Engineer: The target is a DUF4348 domain-containing protein from Balneolaceae.

Target sequence: MRYFPIIILILFQTATAQTSDGTEVIQAVLDADQIENYLHLDLPERTPLYLLKNKFVDETVDLSVKGQKVLLIEEESDSVKNYIQFLDLDIGEDKAEFELYYKMENMLIKGRLKRLDGQWQVDAIEDIIEF

Starting nanobody, numbered sequentially along the chain: EVQLAESGGGLVEPGGSLRLSCAASGRISDDISMGWGRQAPGKQRELVATILKYDFKAYVDSVKGRFTISRDNAKNTVYLQMNSLKPEDTAVYYCNAGPRGSLFGGDPSWGQGTQVTVSS

Structure prediction before any mutation:
């Protein structure tokens, strides 16, 4: 333990590639044009955006879209409609897959990502189901 | 290749209930998406409900709160419980299995469907 350089401990917290990859993958999904176009963040009823906490999304995520912080909710709600629920998130070394539900649009989206030059990006949207 | 057979349709008064069943001729599992679609006379087929892996369920807005999709893997059966039926629910109801419960999946095996008629 170094003599009061807490900054180095913060670097150790980000050293777990799997935890960092989880947040980076989710951030890349939210930033993708194919997803962002459905969020309509320029409308008052579309901010703030929430994520539902579950086994894929916990309180350690720190996410933003278009400069606005993404907030967490603990459980499904009929009164909070502007939320995304990740239904599946499978992160490999250089490829990932996701499935999400966007409550505001009543929409299911499935897609995949690739890691290019150390950065995650959406490679394809495989399916969109709008109810 | 899963073969699907719908049953449970009929004539019912507005406000009534029906339970549709979809028997599968092969093992269904939590990994297989199942769904119900319907087609009213003169209209395009629409997705009504889907049940995904981990039992996530989604519905078209017009049936939310009235219809419930469920499955029983031990019986290889998917159900659609339809309550508070309205004349607008009149249609032939179809069940589907495949990736995402899609009505338009690769080689969709559509049964002949089951007629639901809601009439006073």

Analyst: Nothing here has been made or tested; all structures and binding effects are computed predictions.

Engineer: In the binder's CDR2, Thr50 rests against target Phe131, and Phe56 against target Gln85, Leu87, Tyr101 and Leu108. Would T50I/F56R likely compromise the binder's hold?

Analyst: Yes, severely, and no reliable binding pose emerges. Arginine probably suits that largely hydrophobic patch poorly, though the substitutions aren't separated. The starting design remains the incumbent.

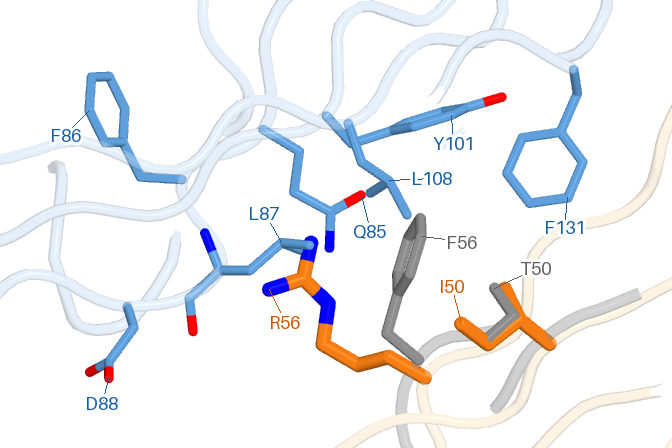
F56R and T50I on the earlier pose near target Leu87, Tyr101, Leu108 and Phe131, with old side chains gray, new ones orange and target residues blue. In every panel, a dashed line is a polar contact in that particular model; the text counts only contacts that most of the models share.

Engineer: Besides Thr50 on target Phe131, binder Leu52 lies on target Leu108, and Tyr54 grazes target Lys55, Leu87 and Asp88. Is predicted binding diminished in T50A/L52S/Y54V?

Analyst: Yes, it is diminished. Ala50 keeps its contact, but Ser52 only brushes target Glu99, and Val54 only target Leu87. Losing the leucine-to-leucine packing is a plausible cause.

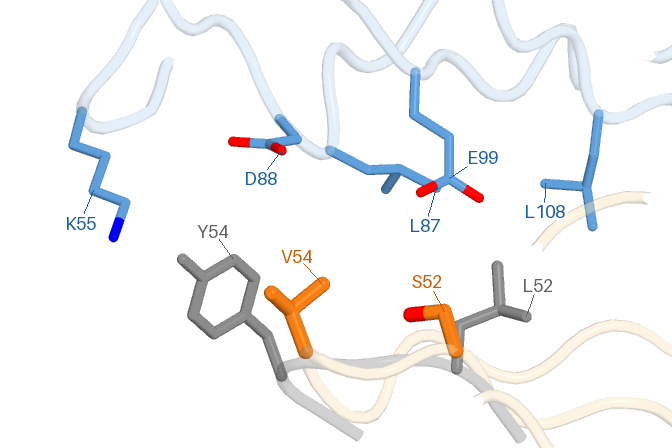
Y54V and L52S with target Lys55, Leu87, Asp88, Glu99 and Leu108.

Engineer: In CDR3, Arg100 lies against target Lys110 and Ile129 and forms salt bridges with Glu99 and Asp127, while binder Phe104 has no lasting contact. Should R100N/F104L be considered a gain-of-binding mutant?

Analyst: Yes, it gains predicted binding and becomes the incumbent. Asn100 makes no consistent contact, but Leu104 settles against target Ile129. The new hydrophobic packing may outweigh the salt bridges, which often contribute little when exposed to water.

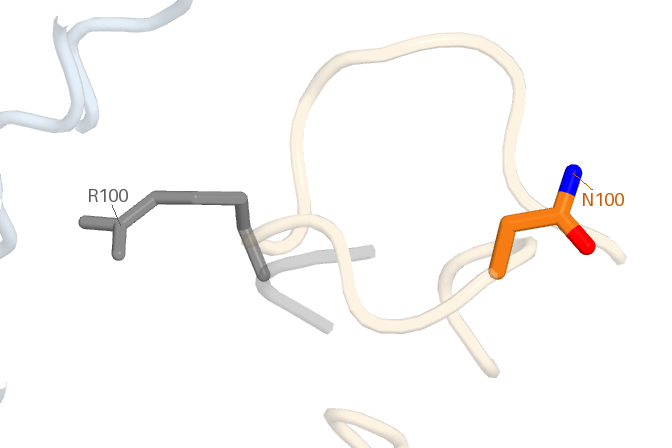
R100N, with the old binder laid onto the new pose and no target residue close enough to draw.

Engineer: Binder Leu52 meets target Leu108, and Ala58 in CDR2 meets target Phe131. Is L52F/A58F predicted to bind more strongly or more weakly?

Analyst: Much more weakly, with no dependable pose. The added rings may overcrowd this part of the interface.

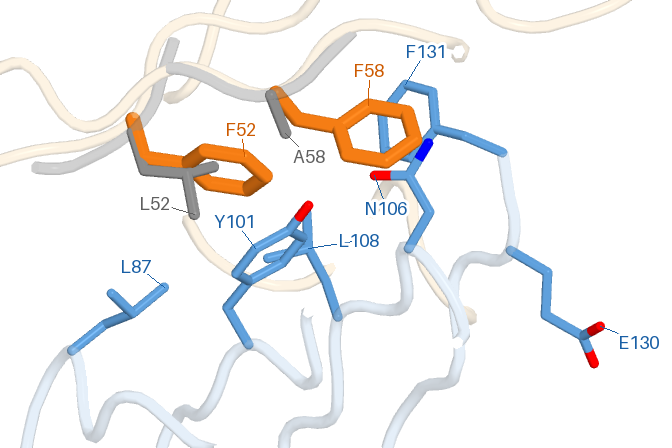
A58F and L52F on the earlier pose near target Tyr101, Leu108 and Phe131.

Engineer: Next to that Ala58, binder Tyr59 makes a backbone hydrogen bond to target Asn106. Would A58M/Y59I likely loosen the hold?

Analyst: Yes, it likely would. Met58 reaches target Tyr101, Asn106, Leu108 and Phe131, and Ile59 keeps the backbone bond. Those contacts don't explain the loss, but they show that touching more residues needn't help.

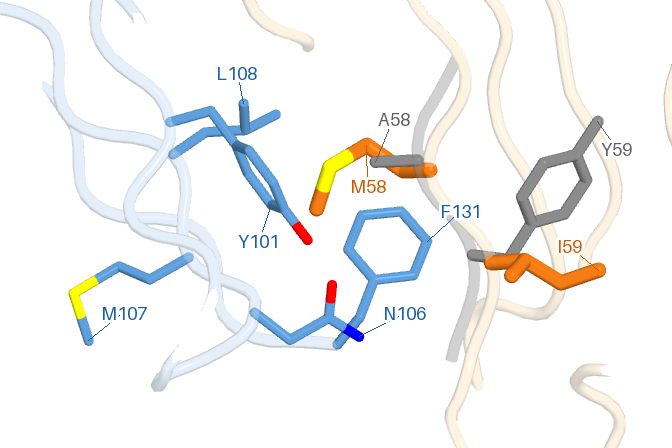
A58M and Y59I with target Tyr101, Asn106, Leu108 and Phe131.

Engineer: Binder Thr50 and Ala58 share target Phe131, and Leu104 sits on target Ile129. Does T50Y/A58F/L104V diminish computed binding?

Analyst: Yes, greatly, and the pose becomes uncertain. A58F has now appeared twice with that result, so I suspect the ring is too large there, though it never appears alone.

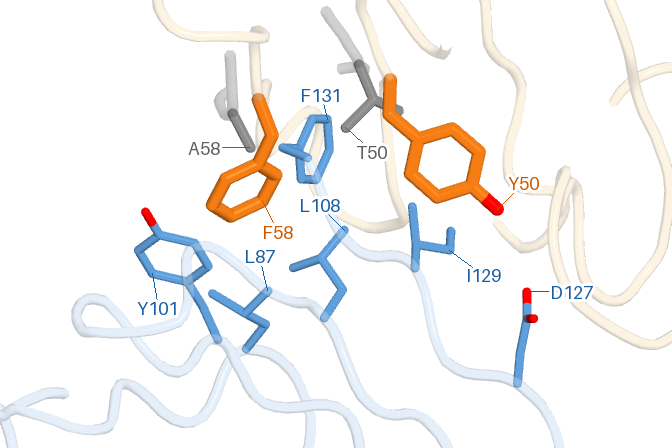
A58F and T50Y near target Tyr101, Leu108 and Phe131.

Engineer: Binder Phe56 covers the patch around target Leu87 and Tyr101, Tyr59 bonds to target Asn106, and Leu103 in CDR3 nestles against target Leu108, Ile109, Lys110 and Ile129. Does F56M/Y59F/L103F count as a predicted gain?

Analyst: No, it is a large loss, without a trustworthy pose. All the replacements are hydrophobic, so shape may matter as much as greasiness.

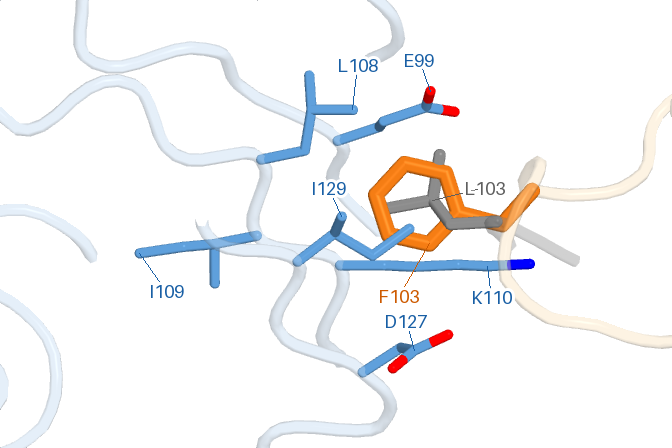
L103F near target Leu108, Ile109, Lys110 and Ile129.

Engineer: In CDR2, Lys53 forms a salt bridge with target Asp88, which Tyr54 grazes; binder Leu103 sits as before. Pick the word for the modelled binding of K53Y/Y54D/L103I: stronger or weaker?

Analyst: Weaker, by a wide margin, and the model can't place the binder with confidence. Removing a positive charge and adding a negative one near target Asp88 is probably unfavorable, and isoleucine may fit differently at 103.

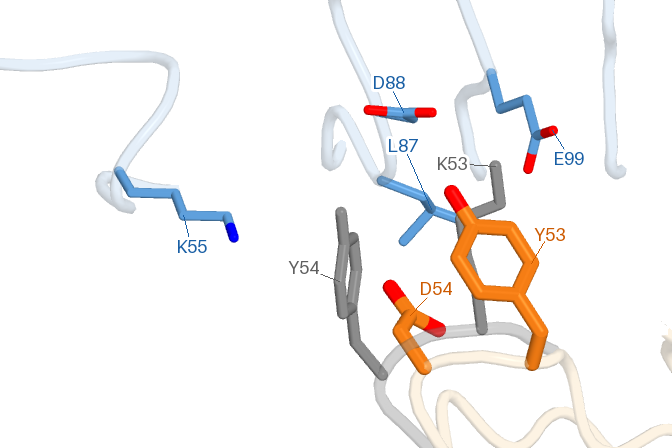
Y54D and K53Y on the earlier pose near target Lys55, Leu87, Asp88 and Glu99.

Engineer: Binder Tyr59 has its backbone bond to target Asn106, and Gly105 in CDR3 just brushes target Asp127. Would Y59N/G105R be expected to compromise the hold?

Analyst: Yes, heavily. Yet Asn59 keeps the bond, and Arg105 adds one to the backbone of target Ile128. The contacts leave the loss unexplained, although Tyr59 might support the binder's own structure.

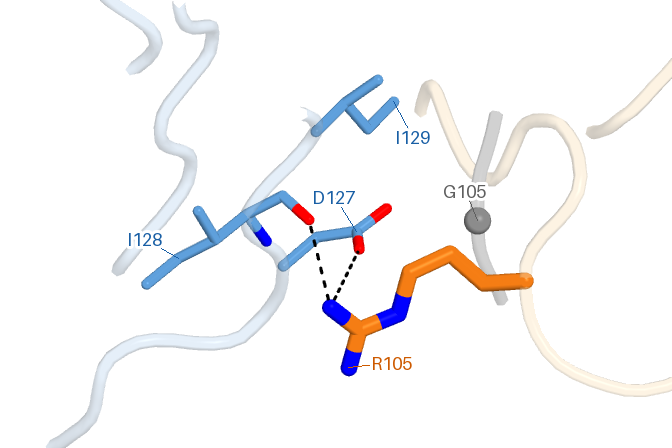
G105R with target Asp127, Ile128 and Ile129.

Engineer: Binder Lys53 pairs with target Asp88, and Gly106 in CDR3 lightly touches target Asp127. Is predicted binding reduced in K53E/G106Y?

Analyst: Yes, sharply. Tyr106 lies against target Asp127 and bonds to it through the backbone, and binder Leu103 reaches it too, but Glu53 loses contact. Turning a salt bridge into repulsion likely costs more than those additions return.

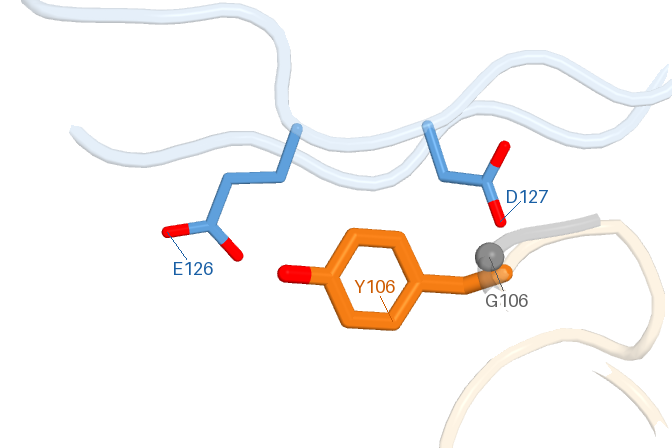
G106Y with target Glu126 and Asp127.

Engineer: Binder Ala58 touches target Phe131, while Lys57 in CDR2 and Pro108 in CDR3 have no stable contacts. Should K57T/A58V/P108L be considered a gain in the predictions?

Analyst: Yes, it gains binding and is the new incumbent. Val58 contacts target Tyr101, Leu108 and Phe131, although binder Phe56 lets go of target Leu108 and binder Val60 of Phe131. The other new residues stay off the target. Compact valine may fill this space better than methionine or phenylalanine, but it isn't isolated.

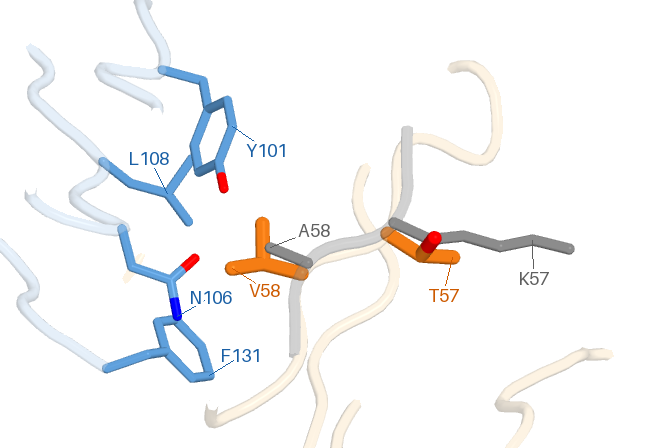
A58V and K57T near target Tyr101, Asn106, Leu108 and Phe131.

Engineer: Binder Phe56 now rests on target Gln85, Leu87 and Tyr101. In CDR3, Gly101 makes a backbone hydrogen bond to target Lys110, and Leu103 lies against target Leu108, Ile109 and Ile129. Stronger or weaker predicted binding for F56R/G101E/L103V?

Analyst: Far weaker, with no credible pose. As in the earlier replacements at 56 and 103, disturbed hydrophobic packing is a likely reason. Losing glycine's flexibility could add to it.

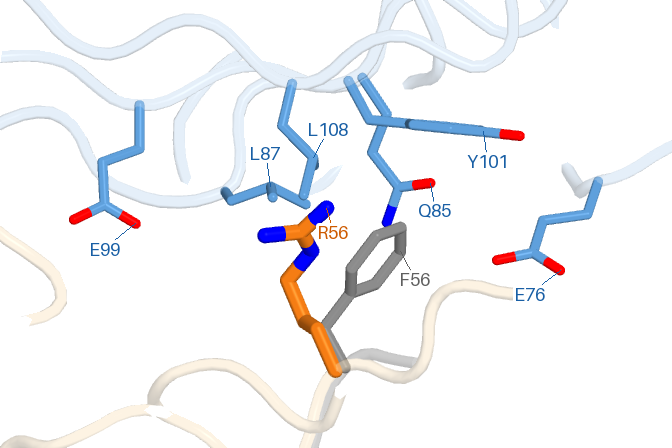
F56R on the earlier pose near target Gln85, Leu87 and Tyr101.

Engineer: Binder Leu52 lies on target Leu108, and Lys53 now bridges to both target Asp88 and Glu99. Would L52F/K53M likely weaken the hold?

Analyst: Yes, substantially. Phe52 still meets target Leu108, binder Val58 loses it, and binder Val60 regains target Phe131. Met53 has no persistent contact. Every mutant lacking Lys53 has fared poorly, which suggests its charge matters.

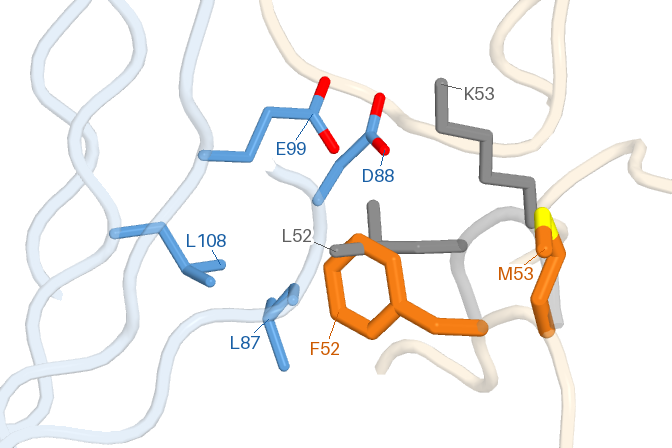
L52F and K53M with target Leu87, Asp88, Glu99 and Leu108.

Engineer: Neither Ser29 in CDR1 nor Gly98 in CDR3 steadily touches the target. Is computed binding diminished in S29T/G98A?

Analyst: No, it is about the same, and the incumbent stays. Both positions remain out of contact, which probably explains the tolerance. Binder Leu103 trades target Ile129 for Lys110.

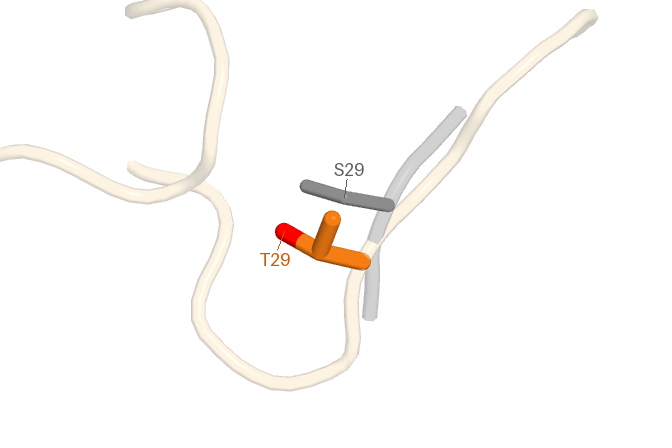
S29T, with no target residue close enough to draw.

Engineer: Ser33 in CDR1 and Asp107 in CDR3 also lack regular contacts. Is S33P/D107N a predicted gain-of-binding mutant?

Analyst: No, it is roughly neutral and isn't kept. Neither new residue engages the target, so presumably little changes at the interface.

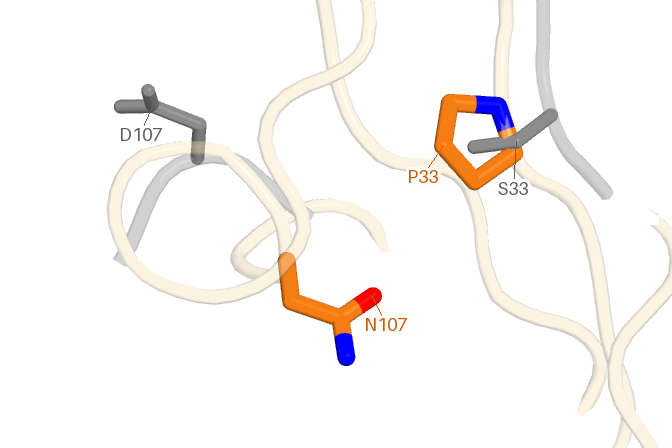
S33P and D107N, with no target residue close enough to draw.

Engineer: Binder Thr50 rests on target Phe131, and Asn100 skims target Lys110. Is T50Y/N100S expected to bind more strongly or more weakly?

Analyst: Neither; it is about equal, so the incumbent stands. Tyr50 still meets target Phe131, and Ser100 is out of contact. Position 50 apparently has room for a ring, which points to A58F or L104V in the earlier T50Y mutant.

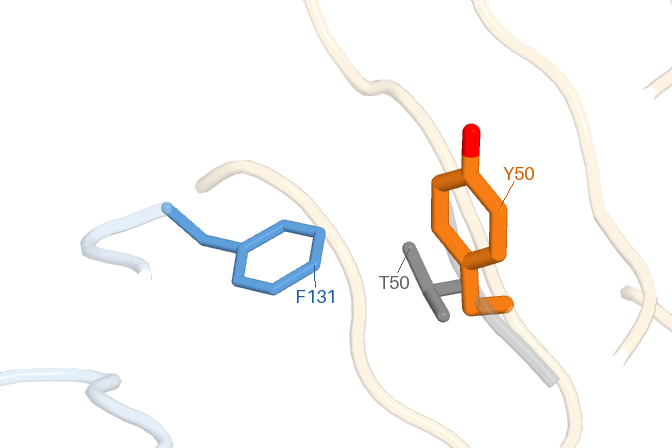
T50Y with target Phe131.

Engineer: Binder Ser33 is off the interface, and Gly105 grazes target Asp127. Would S33P/G105D likely compromise the hold?

Analyst: Unlikely; the hold would probably tighten, making this the incumbent. Neither new residue keeps contact with the target. Binder Ser102 gains a hydrogen bond to target Asp127, but Leu104 loses its backbone bond there, binder Asp107 comes close to that like charge, and Leu103 leaves target Leu108. These mixed changes don't explain the gain. Since S33P was neutral alongside D107N, G105D is the likelier contributor, perhaps by reshaping CDR3.

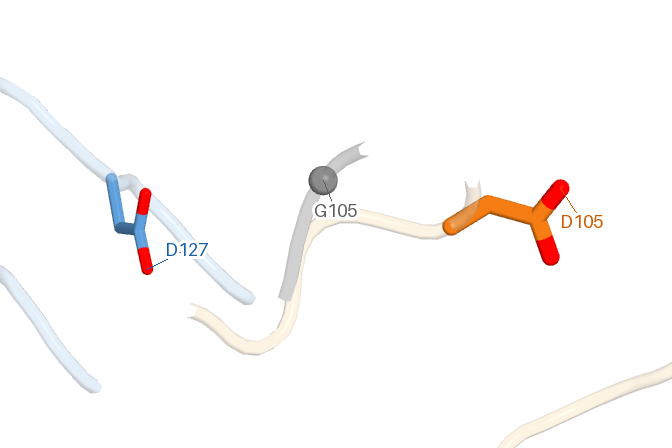
G105D with target Asp127.

Engineer: Which design is best overall?

Analyst: This incumbent, carrying S33P/K57T/A58V/R100N/F104L/G105D/P108L. It has a confident pose and is predicted to bind far better than the start.

Its sequence: EVQLAESGGGLVEPGGSLRLSCAASGRISDDIPMGWGRQAPGKQRELVATILKYDFTVYVDSVKGRFTISRDNAKNTVYLQMNSLKPEDTAVYYCNAGPNGSLLDGDLSWGQGTQVTVSS

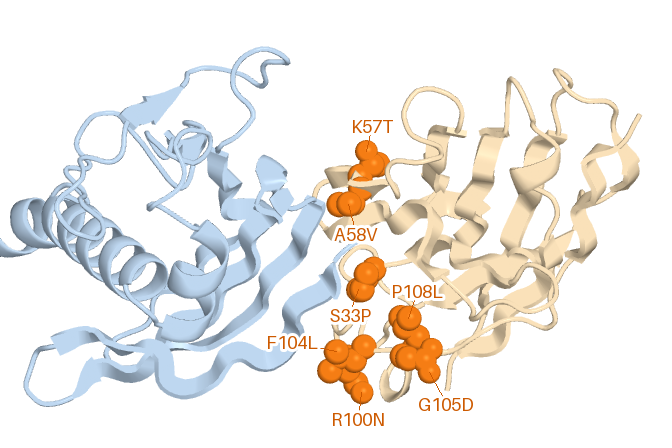
The final complex, with the target pale blue, the binder pale orange and side chains that differ from the start as orange spheres.

Engineer: What does this target want from a binder?

Analyst: The predictions favor well-fitted hydrophobic side chains on its strands and on Phe131. In CDR2, that means aromatic Phe56 on target Gln85, Leu87 and Tyr101, Leu52 on target Leu108, and compact Val58 among target Tyr101, Leu108 and Phe131. Binder Leu47, Thr50 and Val60 also surround Phe131, with some latitude in size at 50. In CDR3, leucines at 103 and 104 cover target Ile129.

On the polar side, they favor a positive Lys53 facing target Asp88, and hydrogen bonds from binder Tyr59 and Asp61 to target Asn106, Gly101 to target Lys110, and Ser102 and Leu103 to target Asp127. The salt bridges of binder Arg100 appear dispensable.

They disfavor large side chains at binder position 58, neutral or acidic ones at 53, and replacing Leu52, Phe56, Tyr59 or Leu103, though each of those warnings rests on mutants with several substitutions.